The target is the RNA polymerase sigma-28 factor from Clostridia.

Target sequence: MSIYDPIGMDKEGNEISLIDVLGSNEEDISIRVENASEQKALLELVKKLTKREKMVLQLRYGLMNSPKRTQREIAKVLEISRSYVSRIEKKAIQKLMEEMKRIDPK

Starting minibinder sequence: GSDDELEEAISLAAVALIVVQSSDKSTLKDLKRLYKELVKLYKSLKKKDDDEDEERKLYLKFIRYAIAFVRNQIKILEQ

Predicted starting complex, target first:
């Protein structure tokens, strides 16, 4: 039996797996996004990023069976300067941090 | 504030959310790798947690929620 196999259902009919139960060590990282407003806000965060910002981040983290890339390697792929790649990454982070502050009204 | 590890975790969480939004079985390996890296970064950041830094707590909350989204999507794709 895989730890991802369903072992039951919650009140809303969602399947529960063994990993959902095992994830309750000393830290509750199985926190569910139960508030529709919070869920929508988190997904909206990434919409504030431009297509270029998203592409740089995705190239950085080696998605789709690609290895992780340095800024220099990203610059070669996109045919731009390494300093421009660095600037794009910093702007993306700044946007994310600003949007996170907006999501938490307190 | 100027914690490079925190900025890395936020960027990784954003990538995870981008991947979740358009994921299918071909991205399952990527999702599992993102999950492991996010959890690793979160645990490292939590050990250094300063209870007086409310902004840091907000960012850690975002990272926890991203972890939950990725885990849920992995469940869906493995069904």
């Amino acid at each position: 039996m895989s730890i991802y196999d369903p072992i039951g259902m919650d009140k809303e009919g969602n399947e529960i797996s063994l990993i959902d139960v095992l994830g309750s060590n000393e830290e509750d990282i199985s926190i569910r996004v139960e508030n529709a407003s919070e869920q929508k806000a988190l997904l909206e965060l990434v919409k504030k990023l431009t297509k270029r910002e998203k592409m740089v981040l995705q190239l950085r983290y080696g998605l789709m069976n690609s290895p992780k890339r340095t800024q220099r390697e990203i610059a070669k792929v996109l045919e731009i300067s390494r300093s421009y790649v660095s600037r794009i990454e910093k702007k993306a982070i700044q946007k994310l941090m600003e949007e996170m502050k907006r999501i938490d009204p307190k | 504030g100027s914690d490079d590890e925190l900025e890395e975790a936020i960027s990784l969480a954003a990538v995870a959310l981008i991947v979740v939004q358009s994921s299918d079985k071909s991205t399952l390996k990527d999702l599992k790798r993102l999950y492991k890296e996010l959890v690793k970064l979160y645990k490292s950041l939590k050990k250094k947690d300063d209870d007086e830094d409310e902004e840091r707590k907000l960012y850690l909350k975002f990272i926890r929620y991203a972890i939950a989204f990725v885990r849920n999507q992995i469940k869906i794709l493995e069904q």

All structures and binding outcomes here are computed predictions, with no affinity measurements behind them.

## Candidate 1

Together, A14H, E37A and E78L are predicted to weaken binding relative to the starting design, which remains the reference. In the binder's first helix, His14 reaches target Leu49, Leu57 and Leu96, a nonpolar patch that may suit a polar ring poorly. Ala37 gives up a salt bridge to target Lys68, and although Leu78 finds target Ile7 and Val21, the binder settles differently.

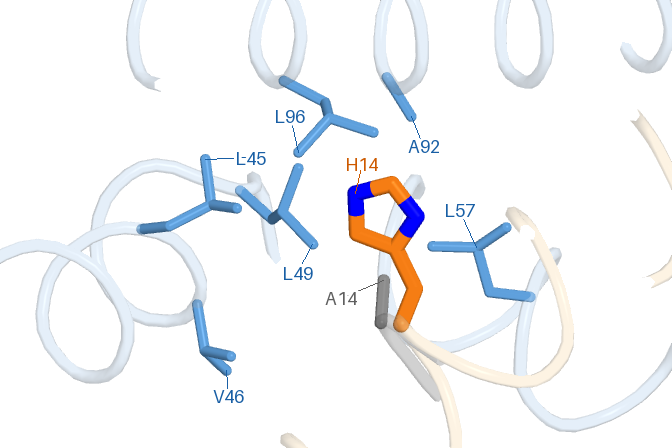
A14H near target Leu49, Leu57 and Leu96, with the old side chain gray, the new one orange and target residues blue. Throughout, dashed lines are the polar contacts of just the one model drawn; only those that persist from model to model count as bonds in the text.

## Candidate 2

With Q21L, D30A and F62K, the design ranks far lower, and no reliable complex emerges. The replacements remove side chains that hydrogen-bond to the target backbone at Leu43 and Met64, and put a charge on the third helix where a ring lay against target Leu42, Leu45 and Met100. Burying lysine is plausibly costly, but its effect is not isolated.

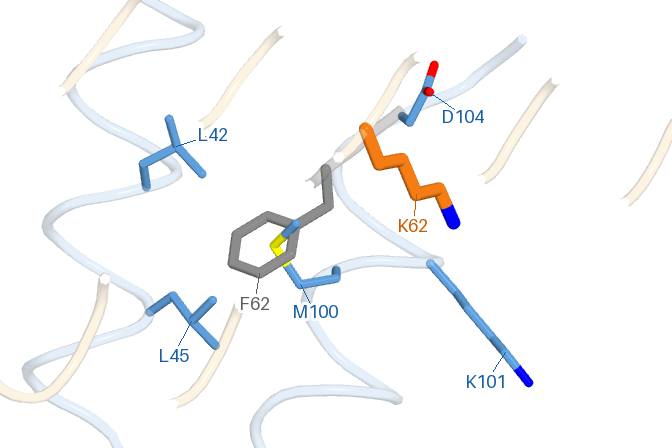
F62K with target Leu42, Leu45 and Met100.

## Candidate 3

The pair K43R and Y59R is predicted to improve binding and becomes the reference. On the second helix, Arg43 grazes target Leu22, Gly23 and Ser24, where lysine had no lasting partner, while Arg59 keeps little of tyrosine's contact with target Met97. The benefit may be indirect: the binder repositions, bringing its Glu8 to target Lys68 and its Ile18 to target Leu57.

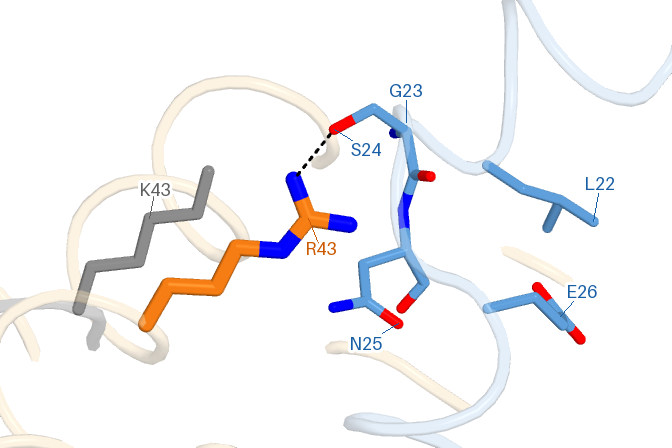
K43R beside target Leu22, Gly23 and Ser24.

## Candidate 4

L12A, I18V and A68S leave predicted binding about the same and are not retained. Ala12 loses target Tyr61, Val18 keeps target Lys54 and Gln58 but loses Val46 and Leu57, and Ser68 stays peripheral. New contacts, including binder Ala14 against target Leu57, may offset the smaller side chains.

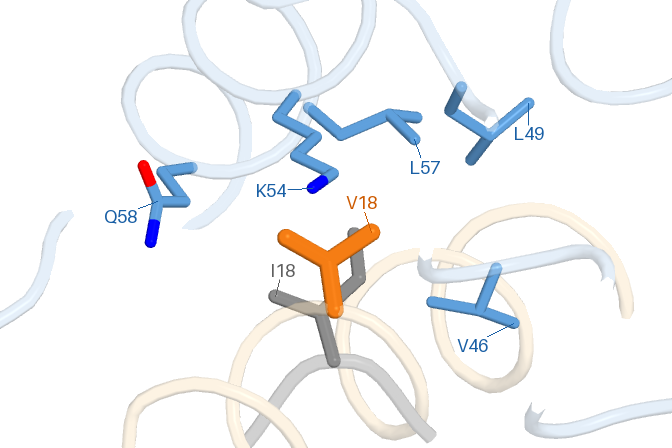
I18V among target Val46, Lys54, Leu57 and Gln58.

## Candidate 5

Combining I18L, K61E and R71Q is predicted to impair binding severely. Leu18 preserves most of isoleucine's contacts, and position 71 is marginal before and after. The likeliest cause is charge reversal in the third helix, where Glu61 loses lysine's salt bridge to target Asp104 and most of its contact with Met100.

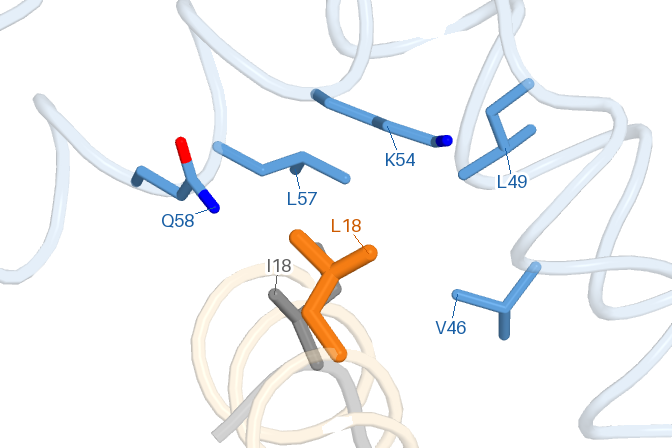
I18L among target Val46, Lys54, Leu57 and Gln58.

## Candidate 6

A design carrying R59K and R71Q ranks level with the reference, which stays in place. Lys59 rests more fully against target Met97, and Gln71 drops a faint contact with target Arg32. This tolerance suggests that R71Q is not behind the previous decline.

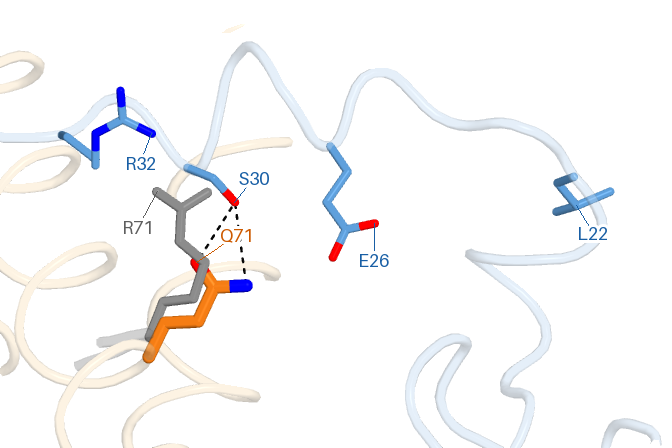
R71Q near target Glu26, Ser30 and Arg32.

## Candidate 7

The replacements D30A, Y42R and L58Y are predicted to weaken binding. Arg42 gains salt bridges to target Glu26 and Glu27, and Tyr58 adds a hydrogen bond to the backbone of target Asp104. However, Ala30 abandons target Leu63 and Met64, and as the binder moves, its Phe62 leaves target Leu42. These losses may outweigh the new polar contacts.

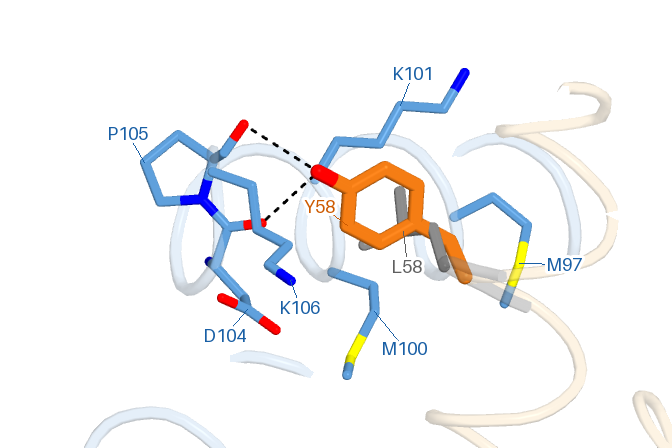
L58Y beside target Met100, Lys101 and Asp104.

## Candidate 8

With K61R, F62I and R71K, the binder is predicted to bind more weakly. Arg61 keeps the bridge to target Asp104, and Lys71 forms one with target Glu26. Ile62 still meets target Leu96, Met97 and Met100 but not Leu42, suggesting that it fills this hydrophobic site less completely than phenylalanine.

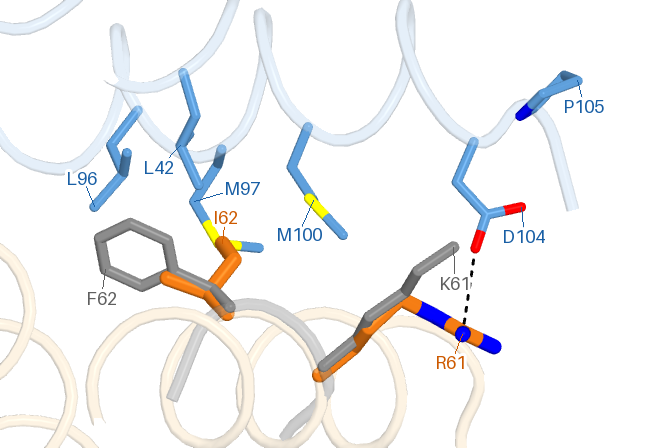
F62I and K61R with target Leu42, Leu96, Met97, Met100 and Asp104.

## Candidate 9

V15A, R33F and F69M yield a design predicted to bind far more tightly, and it becomes the reference. Flexible Met69 adds target Leu42 to the Gln39 and Leu43 contacts of phenylalanine. Ala15 keeps target Tyr61 but releases Leu57, while Phe33 forfeits arginine's hydrogen bonds to the backbone of target Tyr61 and Gly62.

Nearby, binder Glu8 exchanges target Lys68 for Arg60, which also gains a hydrogen bond from binder Ser11. A smaller residue 15 may let the first helix seat better, though no single replacement can take the credit.

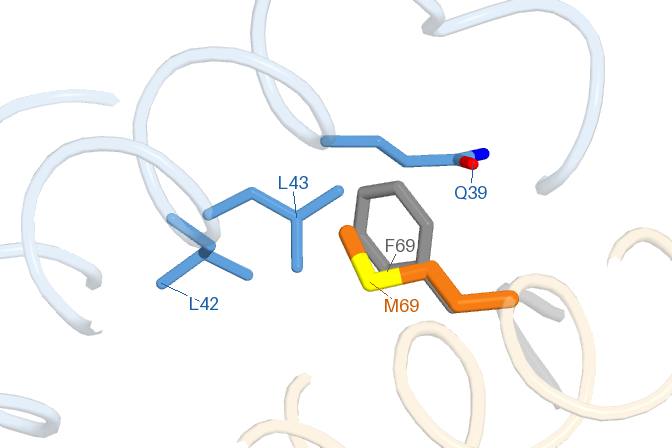
F69M against target Gln39, Leu42 and Leu43.

## Candidate 10

Introducing E7T, S11G and K61R sends the design much lower in rank. Position 7 contributes little either way, but Gly11 cannot make serine's hydrogen bonds to target Arg60, Tyr61 and Glu89, and binder Glu8 loses its Arg60 bridge too. Arg61 bridges only target Asp104, whereas lysine in the current reference also reaches Glu38. Both polar networks thus erode, plausibly explaining the drop.

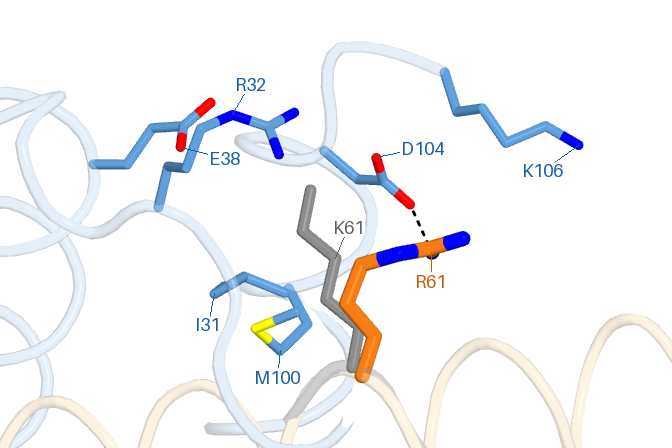
K61R with target Glu38, Met100 and Asp104.

## Candidate 11

D30I with K61R is predicted to weaken binding greatly. Ile30 only brushes target Leu63 and cannot reproduce aspartate's hydrogen bond to the Met64 backbone. Arg61 again loses target Glu38, and here approaches the positively charged target Arg32. Binder Ser11 also loses hydrogen bonds, so the disturbance appears to spread.

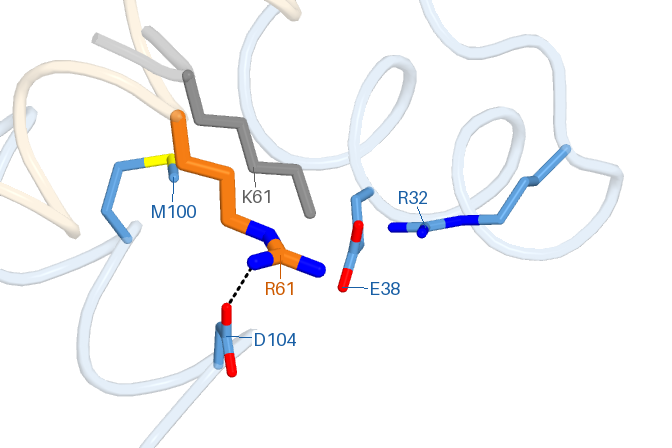
K61R among target Arg32, Glu38, Met100 and Asp104.

## Candidate 12

The candidate with I18F and R43E ranks lower. Phe18 trades target Leu57 for Val46, Gln58 and Met64. Glu43 touches target Val21 but lacks the donors with which arginine hydrogen-bonds to the backbone of target Val21 and Leu22 in the reference. That loss, along with the broken bridge from binder Lys61 to target Glu38, may outweigh the ring's wider reach.

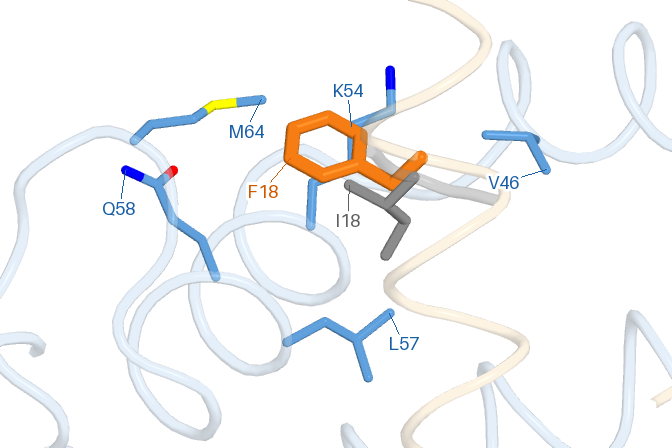
I18F among target Val46, Lys54, Leu57, Gln58 and Met64.

## Candidate 13

S11G, K61R and Y65K are together predicted to impair binding. Gly11 again removes serine's hydrogen bonds, and Arg61 retains only target Asp104. Lys65 keeps target Leu42 and Met100 but loses tyrosine's hydrogen bond to Glu38 and sits near the like charge of target Arg32. The binder shifts, and the contacts do not explain why the decline is milder than in candidate 10.

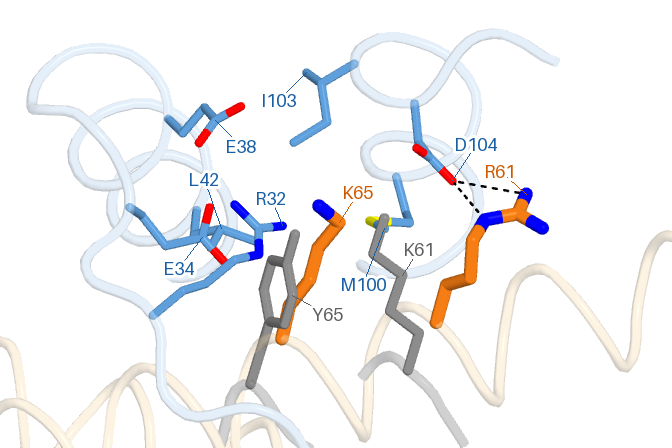
Y65K and K61R near target Arg32, Glu38, Leu42, Met100 and Asp104.

## Candidate 14

With D30E, K36P and E78L, weaker binding is predicted. Glu30 preserves aspartate's contacts with target Leu63 and Met64, and Leu78 reaches target Ile7. Pro36 loses only a faint contact with target Val21, but proline lacks a backbone amide hydrogen and may distort the second helix. Binder Ser11 also loses its hydrogen bonds to target Arg60 and Tyr61.

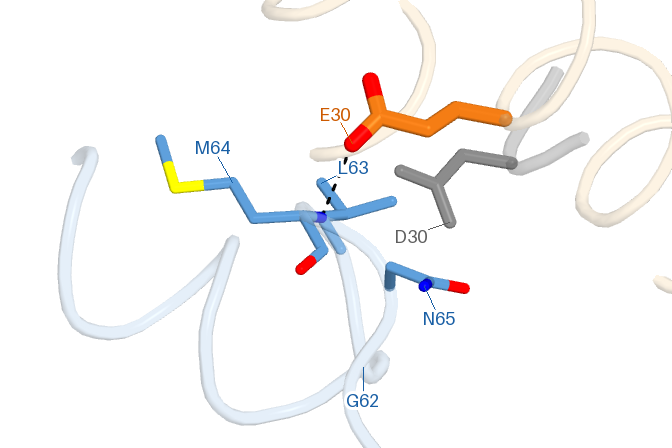
D30E beside target Leu63 and Met64.

## Candidate 15

I10L and K29A make no appreciable difference to predicted binding, and the reference stands. Leu10 lies against target Ile93 as isoleucine does, and neither residue at binder position 29 has a persistent target partner.

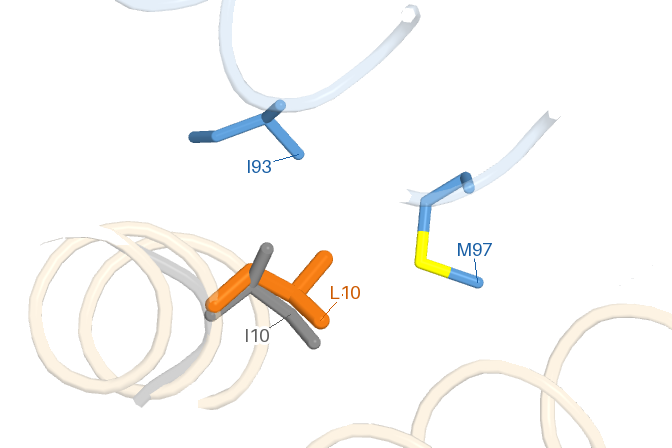
I10L near target Ile93 and Met97.

## Candidate 16

The replacements K32W and L58I rank about equal to the reference and are not adopted. Trp32 loses lysine's slight contact with target Ile7, and Ile58 keeps target Lys101 but not Met100 or Asp104. Those contacts seem dispensable here.

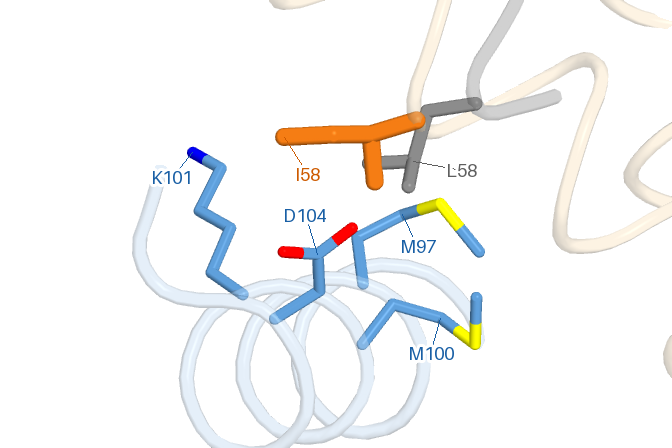
L58I with target Met100, Lys101 and Asp104.

## The final design and the target's preferences

The best design is candidate 9, which carries V15A, R33F, K43R, Y59R and F69M and ranks far above the start, with a confidently modelled interface.

Final sequence: GSDDELEEAISLAAAALIVVQSSDKSTLKDLKFLYKELVKLYRSLKKKDDDEDEERKLRLKFIRYAIAMVRNQIKILEQ

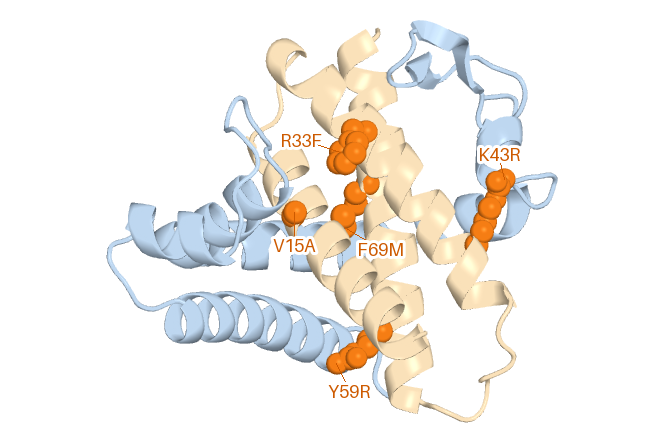
The final complex, with the target pale blue, the binder pale orange and side chains that differ from the start as orange spheres.

The predictions favor a nonpolar face on the binder's third helix, with Phe62, Tyr65 and Met69 converging on target Leu42 and collectively covering Leu43, Leu96, Met97 and Met100. On the first helix they favor small residues at 14 and 15 and an aliphatic residue at 18, where isoleucine is retained and valine appears tolerated.

Specific polar partners surround this core. Binder Glu8 and Ser11 engage target Arg60 and Tyr61, Asp30 accepts a hydrogen bond from the target's Met64 backbone, and Arg43 donates to its backbone at Val21 and Leu22. Binder Lys61 bridges target Glu38 and Asp104, and every candidate replacing it ranks lower, even with arginine, although always alongside other changes.

Because the replacements come in groups, these preferences remain inferences. They argue against lysine at binder positions 62 and 65, acidic residues at 43 and 61, nonpolar residues at 30, glycine at 11 and proline within a helix. Positions 10, 29, 32 and 71 appear more forgiving, and new peripheral salt bridges do not by themselves ensure tighter predicted binding.